Editing a nanobody against an Ilumatobacteraceae DUF3263 protein

The starting design was a 123-residue nanobody (VHH), modelled against a loop and the neighbouring helices of a DUF3263 domain-containing protein from Ilumatobacteraceae. All structures and effects here came from computation, with no experiments behind them.

Target: MLSERHAAMLDFERSWWSNEEPRDQVVRARFQCSPENYQAELAAVLDDPAAMEHDPLVVRRLKRLRLRARQARIDGNVSAGSGEGVQA

Starting nanobody: QVQLVETGGGLVQAGGSLRLSCVASGGTRRIDILGWFRQAPGKERDFVAGIVVEFDETYYQDSVKGRFTISRDNAKNTVYLQMNSLKPEDTAVYYCKAVDENDGLGTYDSEVWGRGTLVTVSS

Co-folded model of the target and the binder:
Amino acid sequence: MLSERHAAMLDFERSWWSNEEPRDQVVRARFQCSPENYQAELAAVLDDPAAMEHDPLVVRRLKRLRLRARQARIDGNVSAGSGEGVQA
Amino acid sequence: QVQLVETGGGLVQAGGSLRLSCVASGGTRRIDILGWFRQAPGKERDFVAGIVVEFDETYYQDSVKGRFTISRDNAKNTVYLQMNSLKPEDTAVYYCKAVDENDGLGTYDSEVWGRGTLVTVSS
């Protein structure tokens, strides 16, 4: 079962873009942490099975974004590296 | 950096219709969310409608549901706002907003606004 904090993080992810206030400002005020720490915590929340039960649409969207970002880094490393010294 | 340009604003009689367009150009990252906001004189900028690109999910402020329709043309990097049954209270500068792709792991400078287009609805 998700904590109240983690449920609130998913609720925020569903709606943050529909407000004028900058995302990082809201994260600091509402979740009392740096945006960097918030993103690390959010990444762990996405991998919790209870997150999918809470808001499957937000979770699927964010997982797809994460997957594309990881793939882009891999493609960039393959494109740039190629040598045996490249740490992929 | 992605750039947004709104067009289609103008003067219209109450009950009339307008279609706004927002063309996105430039930038190297995929756009994740496109939306419309509006700012009436003396008020804060308020959400009107949005579309999440991944699944084409649409969202509307309650006061515009059934009257406004957001849509996009992926091939042209364009988002539209079809505004029907316009009321004087819809008078505002309408802004397009884009959120660039978030990698889900870090902070990003992703929120971009257009210059706005004025919509005036006369009674």

Numbering runs sequentially along each chain, without an antibody scheme. Binder I33, F47, V52 and Y59 surrounded W17 in the target loop, while binder V99 and E111 lay against target W16. On an arginine-rich target helix, binder D32 formed a salt bridge with R61, binder E54 with R64 and R68, and binder E101 with R68. Each variant was built on the running best and compared with it.

V52Y/V99M/N102Y made predicted affinity much lower. V52 in CDR2 had fitted against target W17 and R61, and in CDR3, V99 had met target W16 while N102 grazed target L65. No reliable pose emerged. Larger side chains may have crowded the tryptophans, but no single edit could be blamed.

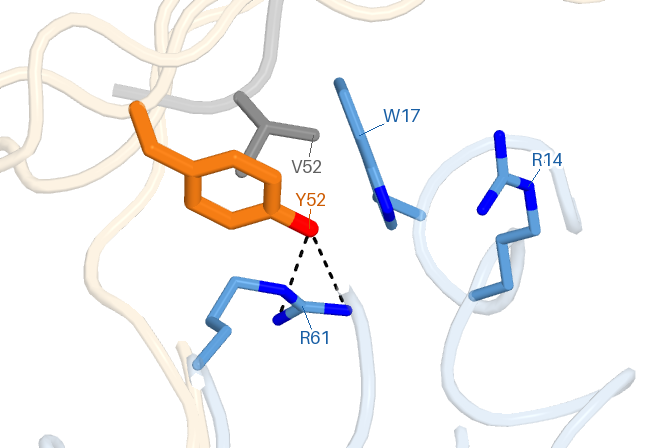
V52Y near target R14, W17 and R61, with the old side chain gray, the new one orange and target residues blue, as in all close-ups. The close-ups each come from a single predicted structure, whose polar contacts are dashed; the discussion ignores those that don't recur across predictions.

D103P in CDR3 left predicted affinity about unchanged. The aspartate had only brushed target A69, and proline settled against target L65. Binder F55 gained contact with target R64, but binder E101 lost its salt bridge to target R68, perhaps an even trade. The starting design stayed.

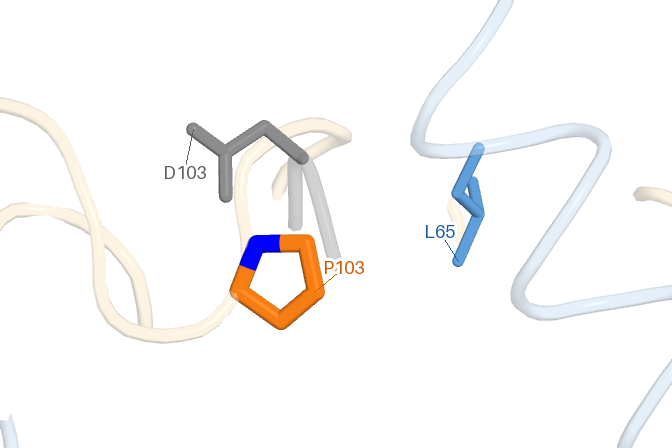
D103P beside target L65, with the old binder laid onto the new pose.

R29S/T107L/D109V was expected to enhance affinity and became the running best. Position 29 in CDR1 had no lasting contact either way. In CDR3, T107 had skimmed target Q39, whereas leucine lay against target P35, E36 and Q39. D109 had been unengaged, whereas valine met target W16 and R23. Added nonpolar contact plausibly helped, though the salt bridges also rearranged, with binder D32 gaining target R68 and binder E101 switching from that arginine to R61.

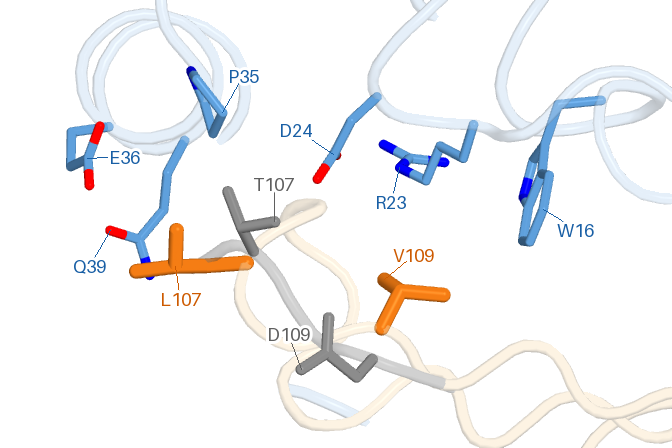
T107L and D109V with target W16, R23, D24, P35, E36 and Q39.

R30T in CDR1 weakened the modelled interaction. Arginine had rested against target R68 despite their like charges. Threonine kept that contact without the repulsion, so the contacts did not explain the loss.

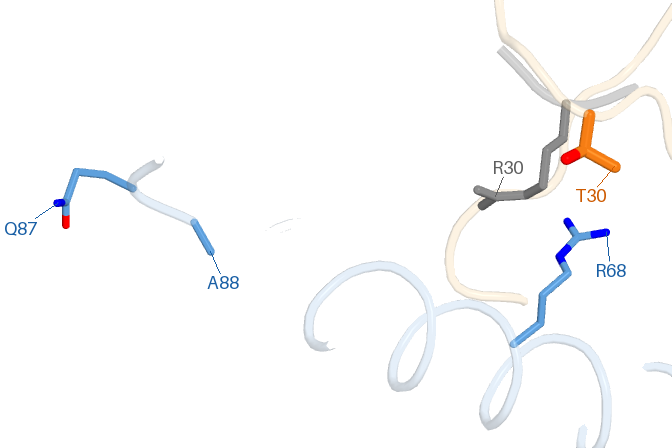
R30T near target R68, Q87 and A88.

With L105G/L107Y, predicted affinity was lower. L105 in CDR3 had nestled among target Q39, L42, A43 and R66, and glycine kept none of this. Tyrosine at 107 retained only target Q39, and binder D103 lost its hydrogen bonds to target Q39 and R66. The leucines seemed to have held this stretch against the helices.

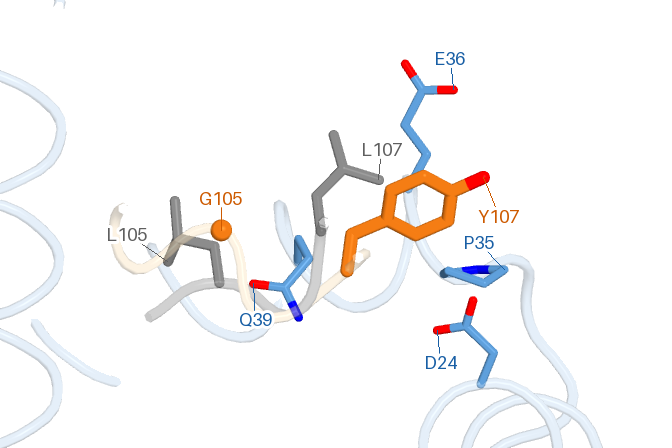
L105G and L107Y with target D24, P35, E36 and Q39, the old binder laid onto the new pose.

D32E/E111R was expected to reduce affinity sharply. The longer acid in CDR1 kept the salt bridge to target R68 and reached target L65. In CDR3, E111 had leaned on target W16 and hydrogen-bonded to the backbone of target R23, but arginine bonded to the backbone of target N19 and E20 instead. The pose shifted and binder V52 left target W17, suggesting a disturbed grip on the loop.

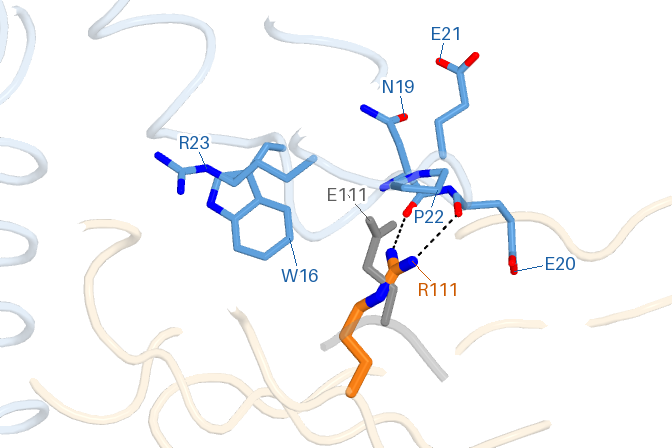
E111R with target W16, N19, E20, E21, P22 and R23.

T28R/G50R made the modelled interaction much weaker. T28 in CDR1 had made no stable contact, and G50 in CDR2 had sat at the edge of target W17. The variant could not be placed confidently. Arginine at 50 probably lacked room, and extra positive charge may have suited this basic site poorly.

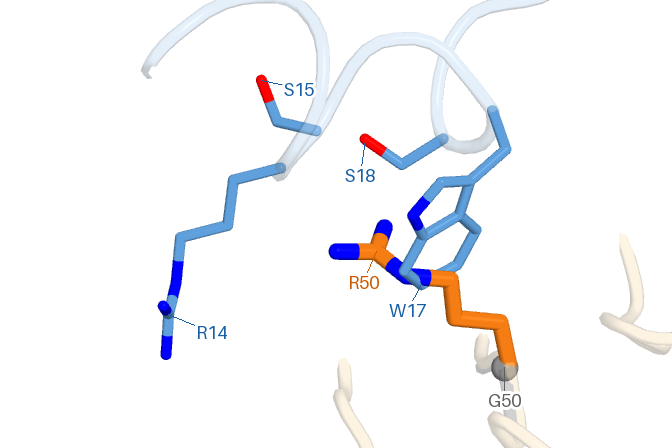
G50R near target R14, S15, W17 and S18, with the variant laid onto the earlier design's pose.

For I33W/V109Q, predicted affinity was far lower. I33 in CDR1 had supported target W17, and V109 had touched target W16 and R23. With no trustworthy pose, excess bulk at 33 and added polarity at 109 both remained possible causes.

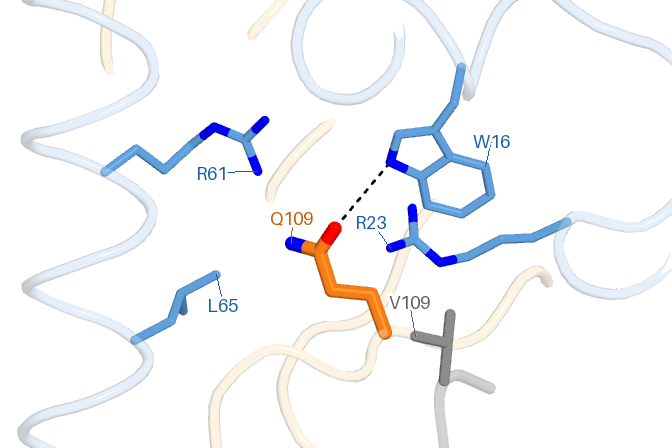
V109Q with target W16, R23, R61 and L65.

I33V/D103G was expected to reduce affinity. Valine still reached target W17. D103 had hydrogen-bonded to target Q39 and, backbone to backbone, to target R66, while glycine made only glancing contacts. Those lost bonds, and perhaps a floppier CDR3, seemed the likelier cause.

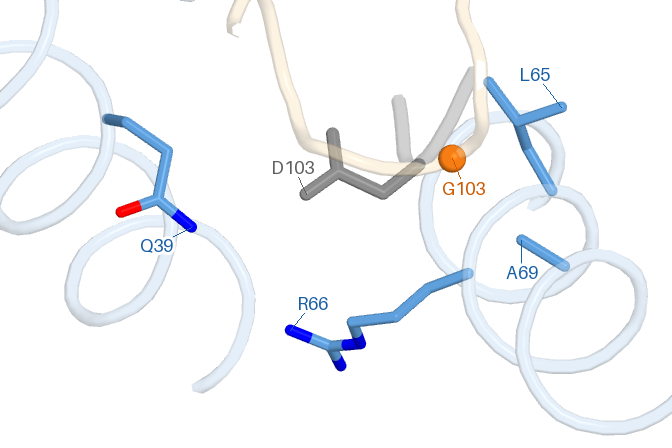
D103G with target Q39, L65, R66 and A69.

R30D/D103Q/E111W greatly weakened the modelled interaction. Position 30 lost target R68, although its new charge was complementary. Glutamine at 103 gave up the aspartate's hydrogen bonds, and tryptophan at 111 held neither target W16 nor R23. As in the other variant replacing E111, the pose moved.

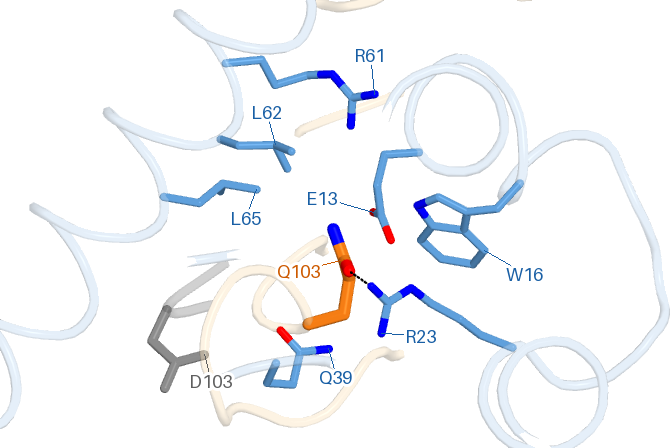
D103Q with target E13, W16, R23, Q39, R61, L62 and L65, the old binder laid onto the new pose.

Predicted affinity was also much lower with R30H/I33G/G50F. Histidine hardly reached target R68, and glycine at 33 abandoned target W17. Phenylalanine at 50 did meet that tryptophan, but apparently could not substitute for the isoleucine, and may itself have been too large.

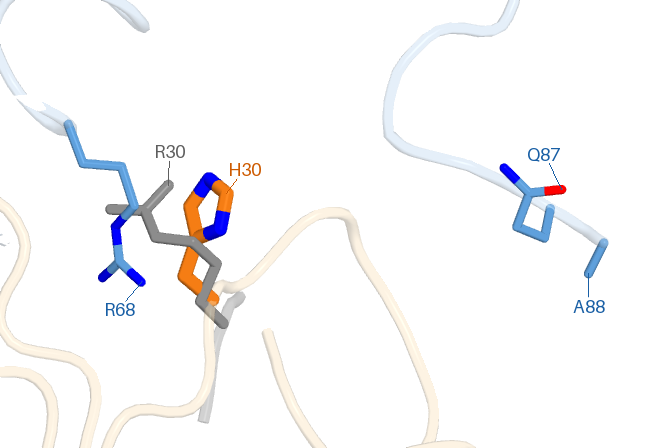
R30H near target R68, Q87 and A88.

R30F/D100Y strengthened the modelled interaction and became the running best. Phenylalanine lay on target A69 and A72, removing the like-charge pairing with target R68. D100 in CDR3 had formed a salt bridge with that arginine, whereas tyrosine had no steady partner. The pose shifted, and target R68 exchanged its bridge to binder D32 for hydrogen bonds with the backbone of binder S29 and I31. This reseating of CDR1 may have driven the gain, but neither edit was isolated.

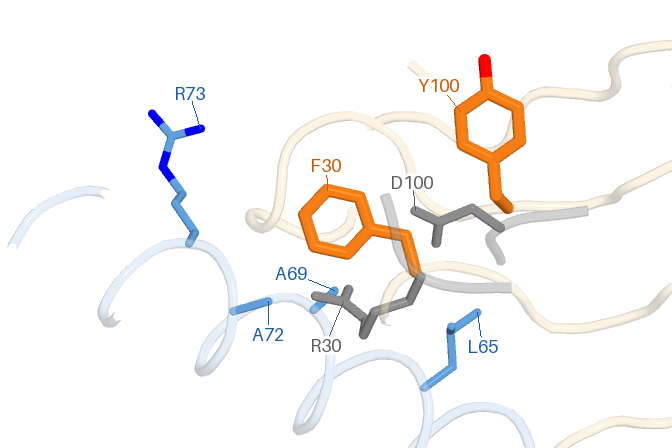
R30F and D100Y with target L65, A69, A72 and R73, the old binder laid onto the new pose.

S29F/I33L/L105I gave lower predicted affinity. Leucine at 33 kept target W17 and added target R61, and position 105, by now only loosely engaged, stayed so. However, the pose shifted, positions 29 and 31 lost their backbone bonds to target R68, and binder F30 left target A69. Unseating CDR1 was a plausible cause.

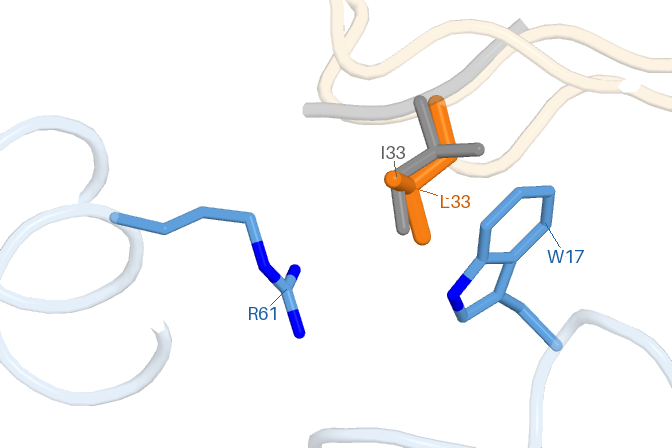
I33L between target W17 and R61.

D103P, tried on this newer background, was expected to reduce affinity. The backbone of D103 now hydrogen-bonded to target R73, while proline made no lasting contact, and binder F30 again lost target A69. Proline restricts the backbone, which this pose apparently tolerated less well than the starting one.

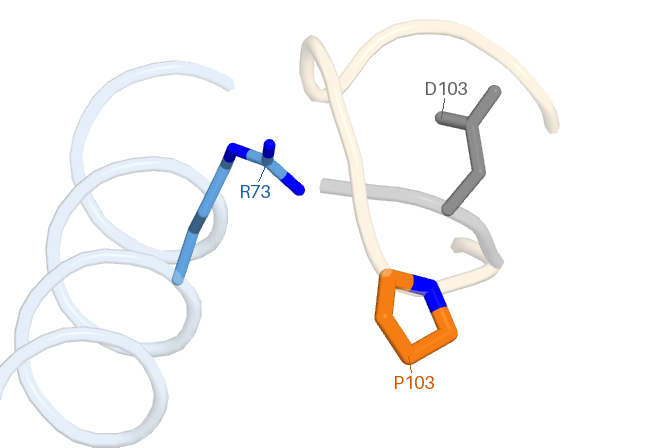
D103P near target R73.

I33E/L107Y left the modelled interaction far weaker. I33 had lain against target W17, while L107 had only skimmed target Q39. No dependable pose was found. Burying a carboxylate beside the tryptophan was a likely penalty, though tyrosine at 107 had also appeared in an earlier weaker variant.

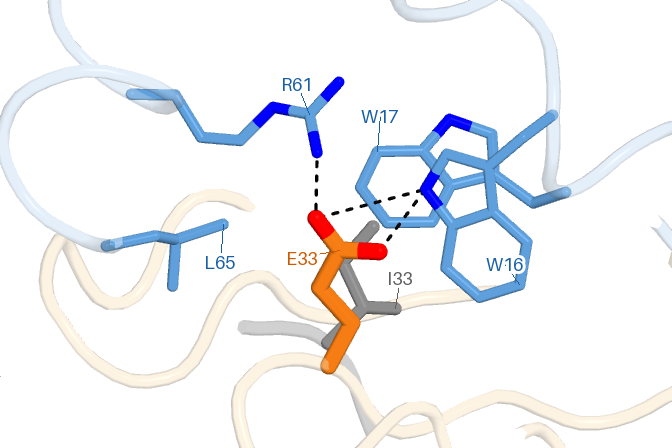
I33E with target W16, W17, R61 and L65.

F30T raised predicted affinity and became the running best. Threonine kept target A69 but gave up target A72, so the contacts offered no clear reason for the gain. Threonine here had been unfavorable before D100Y and the change of pose, suggesting that its value depended on its surroundings.

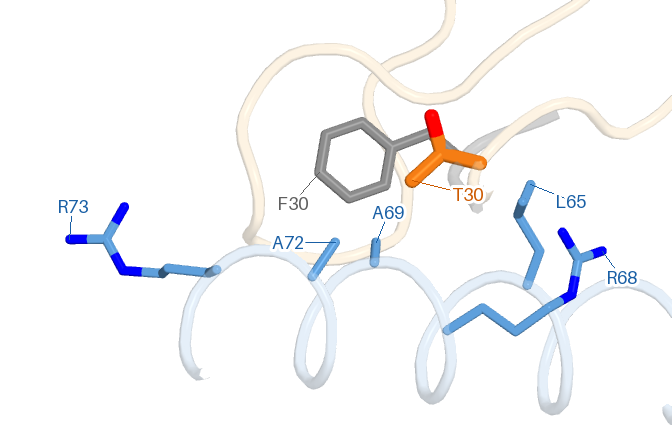
F30T with target L65, R68, A69, A72 and R73.

I33V/F55L made little difference to predicted affinity and was not kept. Valine again preserved contact with target W17. In CDR2, leucine held target R61 but lost target R60, perhaps offset by binder V52 regaining target W17 and binder R45 forming a salt bridge with target E20.

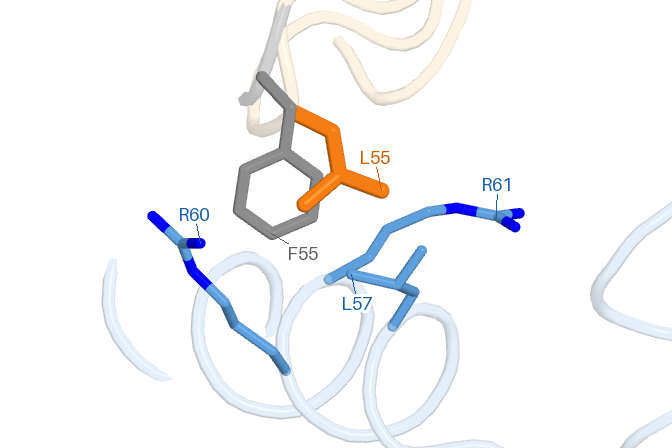
F55L with target L57, R60 and R61.

D32P/G104A was expected to reduce affinity greatly. Proline kept target L65 but lost the aspartate's packing and salt bridge with target R61, while binder T30 and I31 let go of target A69 and R68. Alanine in CDR3, where glycine had made only light contact, gained a backbone bond to target R70 and rested on target R73. That apparently could not offset the disruption of CDR1.

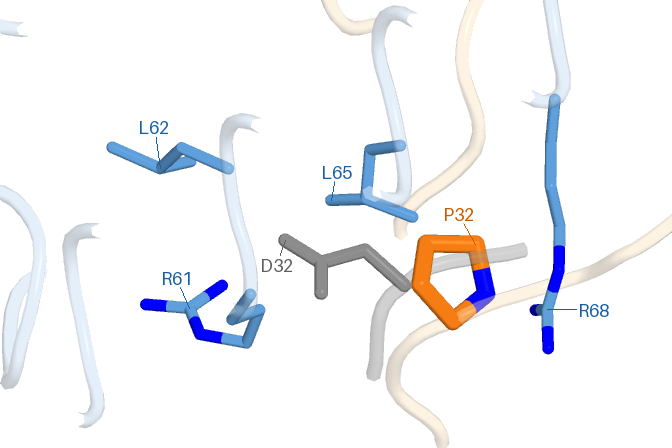
D32P with target R61, L62, L65 and R68.

The best design overall carried R29S/R30T/D100Y/T107L/D109V, with a confidently modelled interface and much higher predicted affinity than the start.

Final nanobody: QVQLVETGGGLVQAGGSLRLSCVASGGTSTIDILGWFRQAPGKERDFVAGIVVEFDETYYQDSVKGRFTISRDNAKNTVYLQMNSLKPEDTAVYYCKAVYENDGLGLYVSEVWGRGTLVTVSS

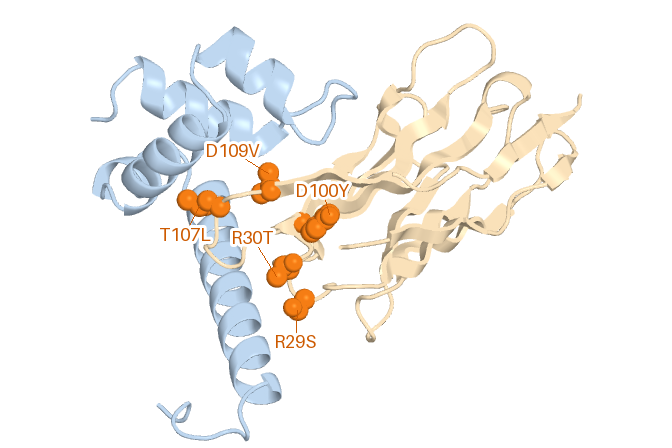
The final complex, with the target pale blue, the binder pale orange and side chains that differ from the start as orange spheres.

For this target, the predictions favored a close nonpolar fit around its two loop tryptophans. Target W17 was served by a medium aliphatic residue at binder 33, the aromatics F47 and Y59, and glycine at 50. Target W16 was served by binder V99 and E111, the latter also bonding to the backbone of target R23. On the basic helix, the predictions favored acids at binder 32 and 54, a CDR1 backbone able to bond to target R68, and, alongside Y100, threonine at binder 30 against target A69. In CDR3, they favored leucine at 107 and valine at 109, near target Q39 and R23.

The predictions disfavored variants with bulk at binder 50 or 52, glycine, tryptophan or a charge at 33, replacement of E111, or proline at 32, although these all came with other edits. Proline at 103 was also disfavored once the pose had shifted, so an edit's predicted effect on one background was an uncertain guide to the next.